# Designing an antibody Fv against ribosomal protein bS20

The target is small ribosomal subunit protein bS20 from the PVC group: MPNIKSAKKRLLTSEKSRQGNKSVKSRITTTRRKFISAVAGDDKTAADAAFGTFCSALDKGVKRGAIKKNNANRRKSRAAARLSSGFAA

The starting Fv is: VH: EVQLLESGPELVRLGASVKVSCKASGYNFDYATFYWVKQSHGKSLEWIGYIFAVGNFTSYNQKFKGKATLTVDKSSSTAFMHLNSLTSEDSAVYYCARFFLDIESDEDFLYWGQGTSVTVSS VL: DIVMTQAAPSVPVTPGESVSISCRSSKSLLDDDGDRLLYWFLQRPGQSPQLLIYRASNRASGVPDRFSGSGSGTAFTLRISKVEAEDVGVYYCMQIYEEPYTFGGGTKLDVK

Here is the predicted structure of the unmutated complex.
């Protein structure tokens, strides 16, 4: 007879992981939008801060297993390249 | 215009180290993203890694971890690649390349340096 | 690692003809924004690489309109219409979708 306590614990742990990953992915999306907006503006300090916040959200996503490291690195690389163009000269 | 000028050819001994430089001009260095690429004997290209001047974030191809170290010096607008413990397999042309995206035109730019030949001799 | 395959190591061509160069990736290069992260370069003899096509289908600034890129999923094509003598060199595809970034083996365009 299977251990019902153990099966219930695994179900609850899985649901917590899904909810946590959803929140982390939402944060990644929100910080990306803010970063793109900030680069379109003319405030270098705000754009630098938004870049840092977006990269931090990606790092947390990797730690939580919500996204893979290669996904995070790809997004960081493309964000850095956007920042480079927005404040040339 | 964006220009990348790499340091000149290097002839070095087995086990020595070399530092290749990549001087950028014609744009704001503070936000540059630099790729480093190896090309052996008219073979295909291998990505070594990249570095963002903003934040000094680096990422390496696992094959080159421990072999290559990427740095930037903003005061001289120069990116560097340090290769240690050189062997004959490190003999190659090494390119730096600058990658950026123009937000207004949604255009990608990738400019290449002229290449630095490194020859490792016994 | 994503394997980039250029099946043809060389293609002979006569000036004025058109040619297609193929590149295949071992997995999709489509990112979250809908961009295909596939790039084409030309390396002329004795020169460093030059960007021709970015994100699969976009011609880089200063590249003649006889160059065009297409493809979806894992199969990509560089087309050169009305080939000119200056088009001689080795053509590489590269992906920046997933580290380590990887290049195809190259296709030499042998202009006669």
């Amino acid at each position: 007879m299977p251990n019902i306590k153990s099966a219930k614990k695994r179900l609850l742990t899985s649901e917590k992981s899904r909810q946590g990953n959803k929140s982390v992915k939402s944060r990644i999306t929100t910080t990306r939008r803010k970063f793109i907006s900030a680069v379109a503006g003319d405030d270098k300090t705000a754009a630098d801060a938004a870049f840092g916040t977006f990269c931090s959200a990606l790092d947390k996503g990797v730690k939580r297993g919500a996204i893979k490291k290669n996904n995070a690195n790809r997004r960081k690389s493309r964000a850095a390249a956007r920042l480079s163009s927005g404040f040339a000269a | 215009e964006v220009q990348l000028l790499e340091s000149g050819p290097e002839l070095v001994r087995l086990g020595a180290s070399v530092k290749v430089s990549c001087k950028a001009s014609g744009y704001n260095f503070d936000y540059a993203t630099f790729y480093w690429v190896k090309q052996s004997h008219g073979k295909s290209l291998e990505w070594i890694g990249y570095i963002f001047a903003v934040g000094n974030f680096t990422s390496y191809n696992q094959k080159f971890k421990g072999k290559a170290t990427l740095t930037v010096d903003k005061s001289s607008s120069t990116a560097f690649m340090h290769l240690n413990s050189l062997t004959s397999e490190d003999s190659a042309v090494y390119y730096c390349a600058r990658f950026f995206l123009d937000i207004e035109s949604d255009e990608d730019f990738l400019y290449w340096g002229q290449g630095t030949s490194v020859t490792v001799s016994s | 690692d994503i394997v980039m395959t250029q099946a043809a190591p060389s293609v002979p061509v006569t000036p004025g003809e058109s040619v297609s160069i193929s590149c295949r990736s071992s997995k999709s290069l489509l990112d979250d924004d809908g961009d295909r992260l596939l790039y084409w370069f030309l390396q002329r003899p004795g020169q460093s690489p030059q960007l021709l096509i970015y994100r699969a289908s976009n011609r880089a600034s200063g590249v003649p309109d006889r160059f065009s890129g297409s493809g979806s999923g894992t199969a990509f094509t560089l087309r050169i219409s009305k080939v000119e003598a200056e088009d001689v060199g080795v053509y590489y595809c590269m992906q920046i979708y997933e580290e380590p970034y990887t290049f195809g083996g190259g296709t030499k365009l042998d202009v006669k």

The site is mostly helical, spanning parts of Arg32 to Phe51 and Lys68 to Ala89. Antibody residues carry a VH or VL label and are numbered sequentially along each chain; unlabelled residues belong to the target. All structures and binding outcomes here are computed predictions, not measurements. Each variant is compared with the baseline, the best design so far.

## 1. VH p.Leu101His / VL p.Asp32Ser

Problem: What do histidine in CDR-H3 and serine in CDR-L1 do?

Solution: They are predicted to destabilize the complex. In the baseline, VH Leu101 rests against Arg78, Ala81 and Arg82, while VL Asp32 pairs with Arg75. Losing either hydrophobic packing or negative charge could matter, but the variant cannot be placed reliably.

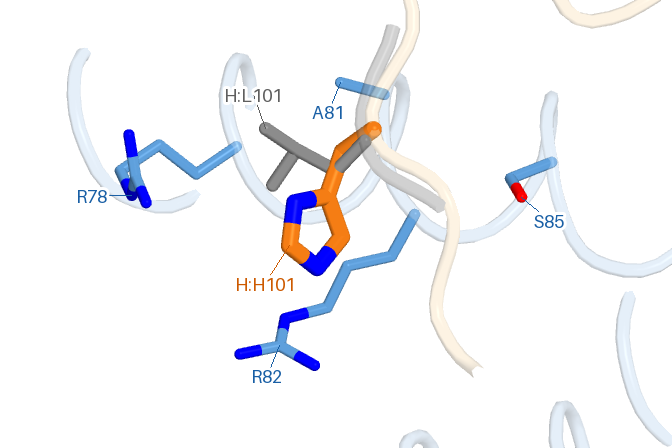
VH p.Leu101His is overlaid on the baseline pose, old side chain gray and new orange, with target Arg78, Ala81, Arg82 and Ser85 blue. Each close-up shows one of several predicted models, with close polar atoms joined by dashes; the description keeps to bonds found in a majority of the models.

## 2. VL p.Glu98Leu / VL p.Tyr101Ser

Problem: How does CDR-L3 respond to leucine and serine?

Solution: The prediction is a destabilized complex. VL Glu98 originally lies against Asn70, and VL Tyr101 grazes Ser77. Leucine may suit this polar patch poorly, though no dependable structure confirms it.

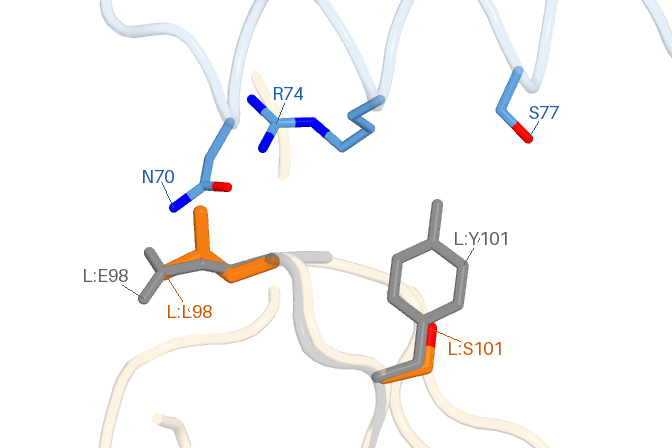
VL p.Glu98Leu / VL p.Tyr101Ser is overlaid on the baseline pose near Asn70, Arg74 and Ser77.

## 3. VH p.Phe57Glu / VL p.Tyr97Lys

Problem: What if aromatics in CDR-H2 and CDR-L3 become charged residues?

Solution: This pair is predicted to destabilize the complex. VH Phe57 only skims Asn73 and Lys76, whereas VL Tyr97 lies against Arg74 and hydrogen-bonds to it through the backbone. Lysine might repel that arginine, but the new geometry is uncertain.

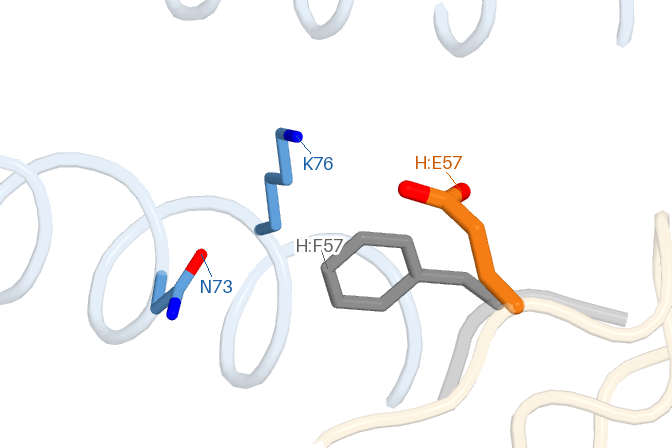
VH p.Phe57Glu is overlaid on the baseline pose beside Asn73 and Lys76.

## 4. VH p.Arg98Lys / VL p.Glu99Gly

Problem: What follows from lysine in CDR-H3 and glycine in CDR-L3?

Solution: Destabilization is predicted. In the baseline, VH Arg98 hydrogen-bonds to Ser84 and VL Glu99 to Asn73. Lysine keeps the charge with less reach, and glycine has no side chain, so both bonds may be at risk. The variant's own contacts are unresolved.

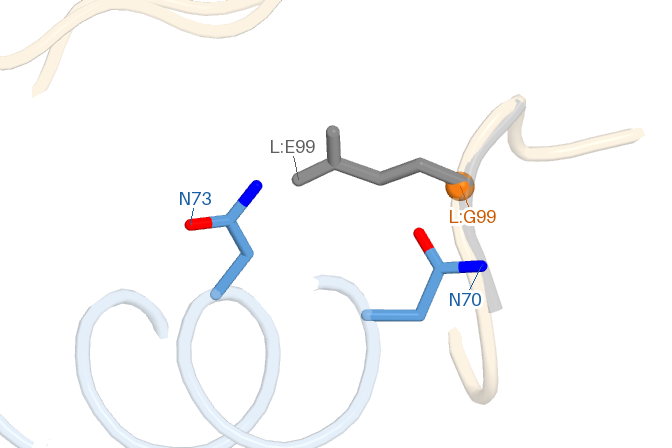
VL p.Glu99Gly is overlaid on the baseline pose beside Asn70 and Asn73.

## 5. VH p.Asp108Glu / VL p.Glu99Thr

Problem: How does a longer acid in CDR-H3 fare alongside threonine in CDR-L3?

Solution: The variant is predicted to stabilize the complex and becomes the baseline. VH Asp108 scarcely reaches Arg78; glutamate, one methylene longer, forms a salt bridge. VL Thr99 gives up the Asn73 hydrogen bond and only brushes Asn70. Nearby, VH Phe99 gains packing against Arg78. The bridge is a plausible cause, although neither substitution is tested alone.

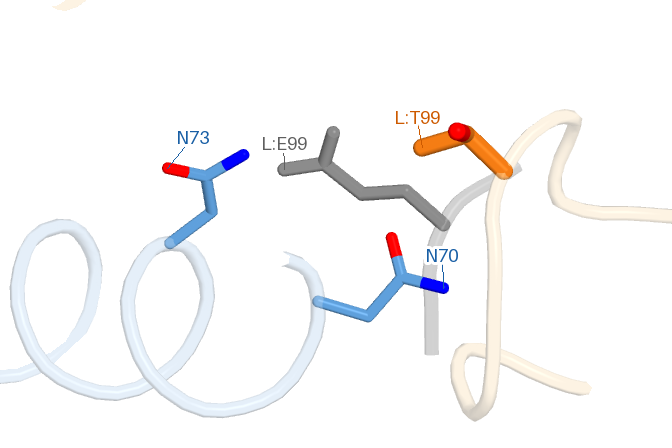
VL p.Glu99Thr is shown with Asn70 and Asn73.

## 6. VH p.Asn28Val / VL p.Asp31Gln

Problem: What happens with valine in CDR-H1 and glutamine in CDR-L1?

Solution: They are predicted to destabilize the complex greatly. VH Asn28 sits against Phe87 and Ala88, and VL Asp31 forms a salt bridge with Arg74. Neutral glutamine cannot keep that bridge, and valine lacks asparagine's polar amide. With no trustworthy pose, either remains a suspect.

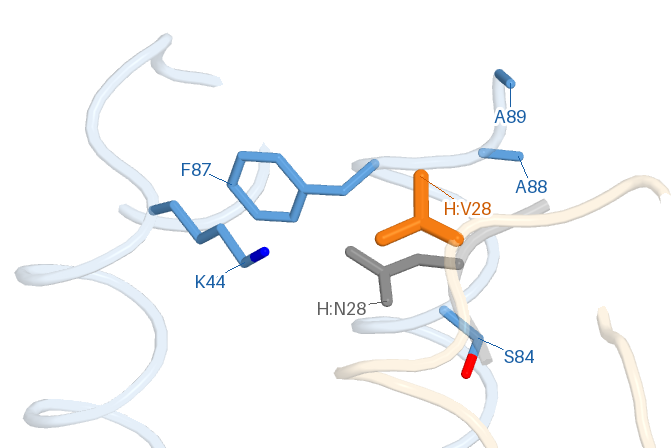
VH p.Asn28Val is shown with Lys44, Ser84, Phe87, Ala88 and Ala89.

## 7. VH p.Asn28Thr / VH p.Leu101Tyr

Problem: What about threonine in CDR-H1 with tyrosine in CDR-H3?

Solution: Strong destabilization is predicted. In the baseline, the backbones of VH Asn28 and VH Leu101 hydrogen-bond to Ser84 and Ser85, respectively. A bulky tyrosine could crowd this helix, but that is conjecture without a reliable structure.

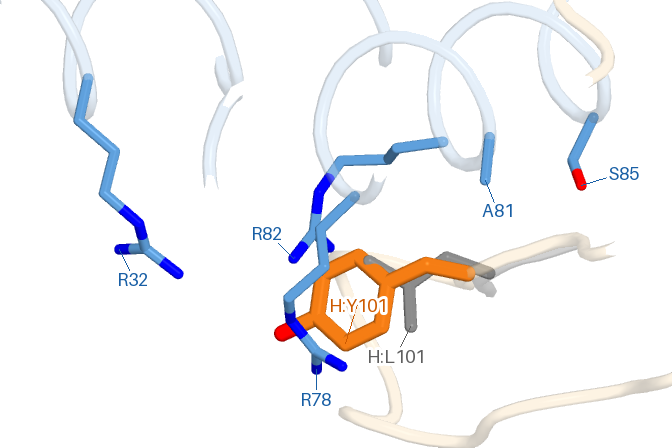
VH p.Leu101Tyr is overlaid on the baseline pose near Arg32, Arg78, Ala81, Arg82 and Ser85.

## 8. VH p.Leu101Val

Problem: What does a smaller aliphatic residue do at this CDR-H3 position?

Solution: On this baseline, it is predicted to destabilize the complex sharply. VH Leu101 spans Arg78, Ala81 and Arg82. The valine variant has no dependable placement, so contacts do not explain the size of the loss.

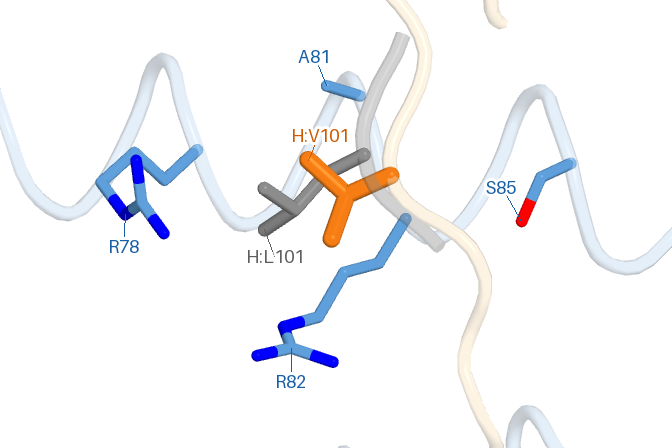
VH p.Leu101Val is shown with Arg78, Ala81, Arg82 and Ser85.

## 9. VL p.Leu37Glu

Problem: What if a CDR-L1 leucine becomes an acid?

Solution: Glutamate is predicted to stabilize the complex and is carried forward. VL Leu37 simply rests against Arg74. VL Glu37 keeps that packing and adds salt bridges to Arg74 and Arg78, suggesting that charge complementarity drives the gain. Elsewhere, VL Tyr39 gains a hydrogen bond to Arg78 and VL Ile96 engages Arg74, while the bridges from VH Asp106 to Arg78 and VL Asp33 to Arg74 disappear.

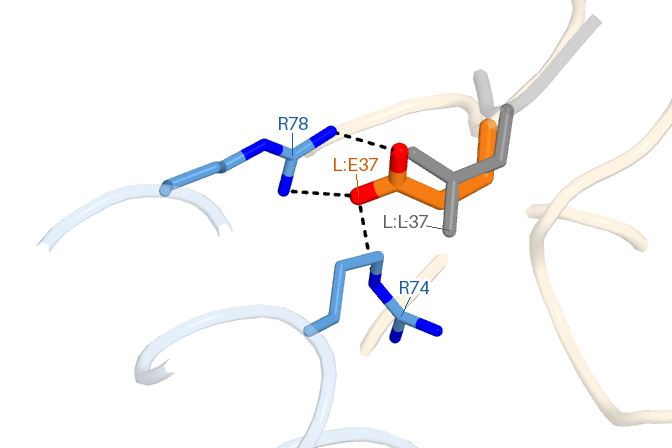
VL p.Leu37Glu is shown with Arg74 and Arg78.

## 10. VH p.Thr33Val / VH p.Phe52Met

Problem: How do valine in CDR-H1 and methionine in CDR-H2 fare?

Solution: Together they are predicted to stabilize the complex, and both join the baseline. VH Thr33 only grazes Ser77, Ala80 and Ala81; valine, with a methyl replacing the hydroxyl, settles against Ala80. VH Met52 retains phenylalanine's contacts with Lys76 and Ser77. A closer nonpolar fit is plausible, but the two contributions cannot be separated.

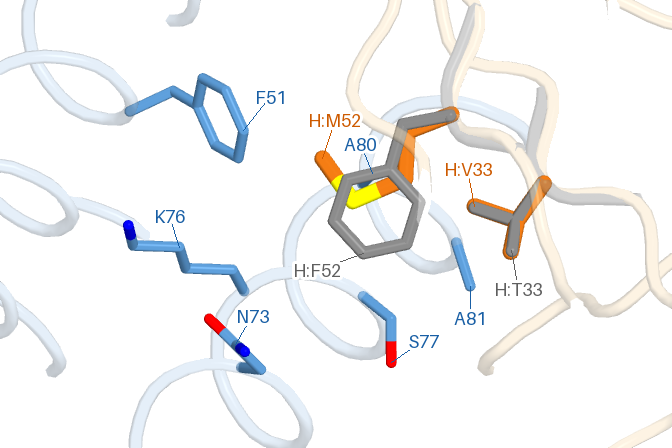
VH p.Thr33Val / VH p.Phe52Met is shown with Phe51, Asn73, Lys76, Ser77, Ala80 and Ala81.

## 11. VH p.Asn28Ser / VH p.Phe99Tyr

Problem: What do new hydroxyls in CDR-H1 and CDR-H3 bring?

Solution: The complex is predicted to be greatly destabilized. VH Ser28 keeps the backbone bond to Ser84 but loses asparagine's packing and hydrogen bond with Phe87. VH Tyr99 still lies against Arg78 and Ala81 and adds a hydrogen bond to Arg78, while VH Ile103 leaves Ala40. These modest shifts do not fully explain so large a loss.

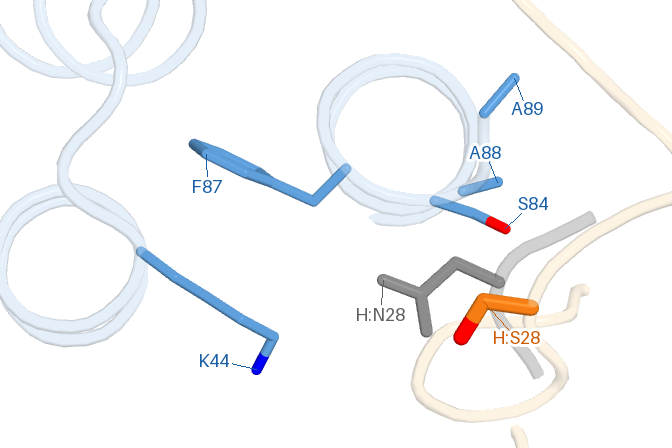
VH p.Asn28Ser is shown with Lys44, Ser84, Phe87, Ala88 and Ala89.

## 12. VH p.Asn28Ser / VH p.Leu101Val

Problem: What if the same serine accompanies valine in CDR-H3?

Solution: Predicted stability is about unchanged, and the baseline stays. VH Ser28 now holds Phe87 through packing and a backbone hydrogen bond. VH Val101 reproduces leucine's contacts, although VH Ile103 loses Ala40 and Gly86. Tolerance of serine here casts suspicion on the tyrosine in variant 11, without isolating it.

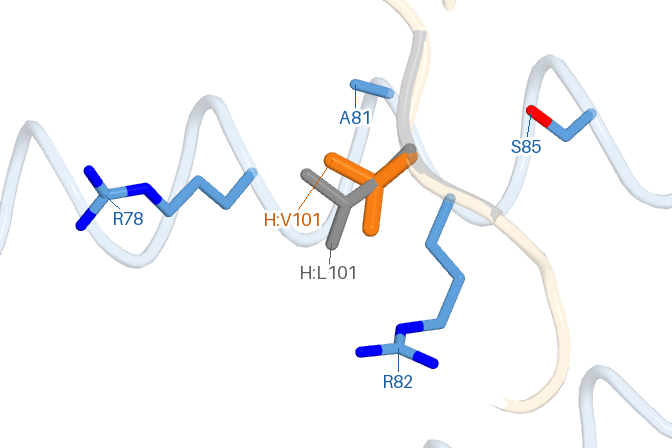
VH p.Leu101Val appears beside Arg78, Ala81, Arg82 and Ser85.

## 13. VL p.Glu37Leu / VL p.Thr99Glu

Problem: What happens when CDR-L1 and CDR-L3 regain their starting residues?

Solution: The reversal is predicted to destabilize the complex. VL Leu37 still touches Arg74 but cannot form salt bridges with it or Arg78. VL Glu99 loses threonine's backbone bond to Asn70. Elsewhere, VH Asn28 releases Phe87, and VL Lys27 approaches the like-charged Lys68. Given variant 9, the missing bridges probably contribute.

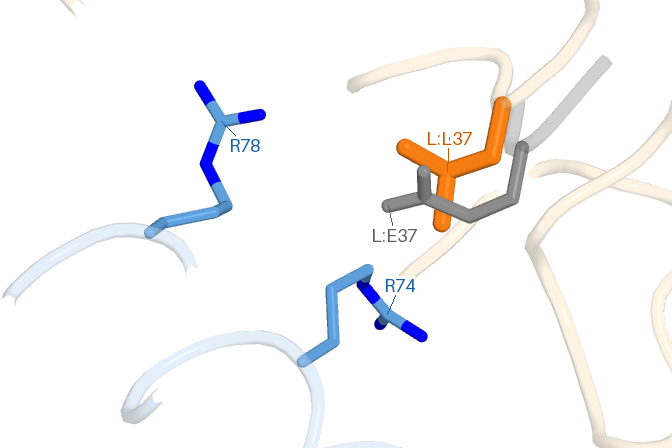
VL p.Glu37Leu is shown with Arg74 and Arg78.

## 14. VH p.Glu104Tyr

Problem: How does an aromatic compare with an acid at this CDR-H3 position?

Solution: It is predicted to leave stability much the same and is not kept. VH Glu104 hardly meets Arg82, while tyrosine leans on Ala40. The position seems peripheral, with little to gain from this extra packing.

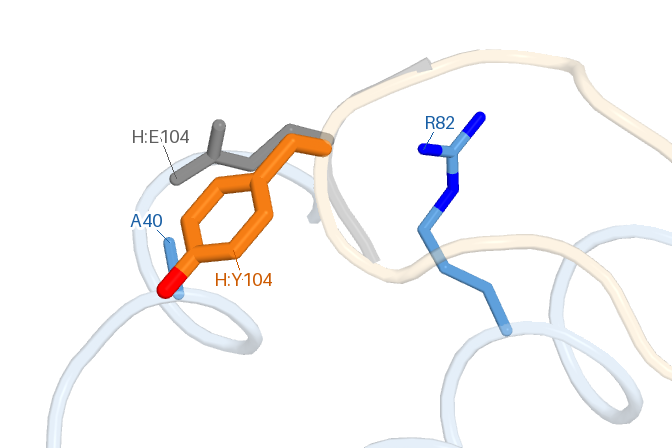
VH p.Glu104Tyr is shown with Ala40 and Arg82.

## 15. VH p.Leu101Val

Problem: What does this CDR-H3 valine do alone on the current baseline?

Solution: The prediction is essentially neutral, so leucine stays. Valine preserves the packing against Arg78, Ala81 and Arg82 and the backbone bonds to Ala81 and Ser85. VH Ile103 loses Ala40 and Gly86, while VH Asn28 gains a backbone bond with Phe87. The contrast with variant 8 suggests that the substitutions adopted since then make the interface more tolerant.

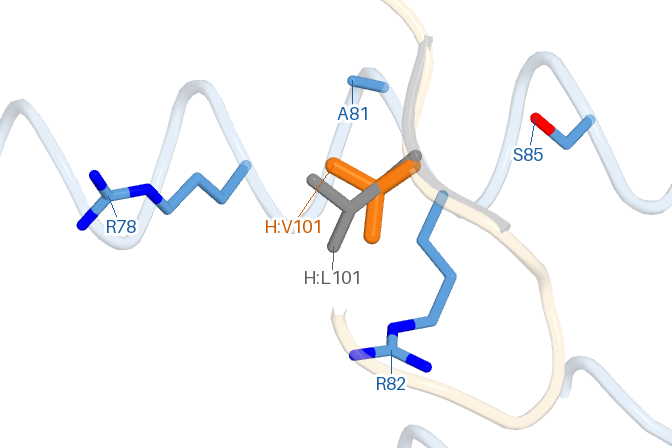
VH p.Leu101Val is drawn with Arg78, Ala81, Arg82 and Ser85.

## What this target wants from a binder

The best design is variant 10, which carries VH p.Thr33Val / VH p.Phe52Met / VH p.Asp108Glu / VL p.Leu37Glu / VL p.Glu99Thr. Its interface is confidently modelled, and the complex is predicted to be far more stable than at the start.

Its sequence is: VH: EVQLLESGPELVRLGASVKVSCKASGYNFDYAVFYWVKQSHGKSLEWIGYIMAVGNFTSYNQKFKGKATLTVDKSSSTAFMHLNSLTSEDSAVYYCARFFLDIESDEEFLYWGQGTSVTVSS VL: DIVMTQAAPSVPVTPGESVSISCRSSKSLLDDDGDRELYWFLQRPGQSPQLLIYRASNRASGVPDRFSGSGSGTAFTLRISKVEAEDVGVYYCMQIYETPYTFGGGTKLDVK

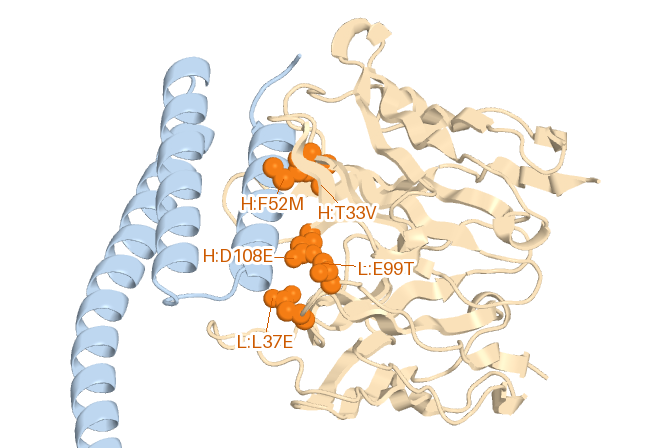
The whole final complex shows the target pale blue, the binder pale orange and the substituted side chains as orange spheres.

The predictions favor acids that reach the target's arginines. VL Glu37, bridging Arg74 and Arg78, has the clearest support. It is joined by VH Glu108 at Arg78, VL Asp31 at Arg74, VL Asp33 at Arg75, and VH Asp106 at Arg32 and Arg82.

Along the helix from Lys76 to Arg82, they favor nonpolar side chains: VH Val33 with VH Met52, VH Phe99, and VH Leu101, where valine is tolerated only in the improved design. Hydrogen bonds from VH Asn28 and VH Arg98 to Ser84, and from VL Tyr97 to Arg74, accompany this packing.

The predictions discourage neutralizing the CDR-L1 acids, putting lysine near Arg74, or introducing histidine or tyrosine at VH 101 or tyrosine at VH 99, although most of these warnings rest on paired substitutions.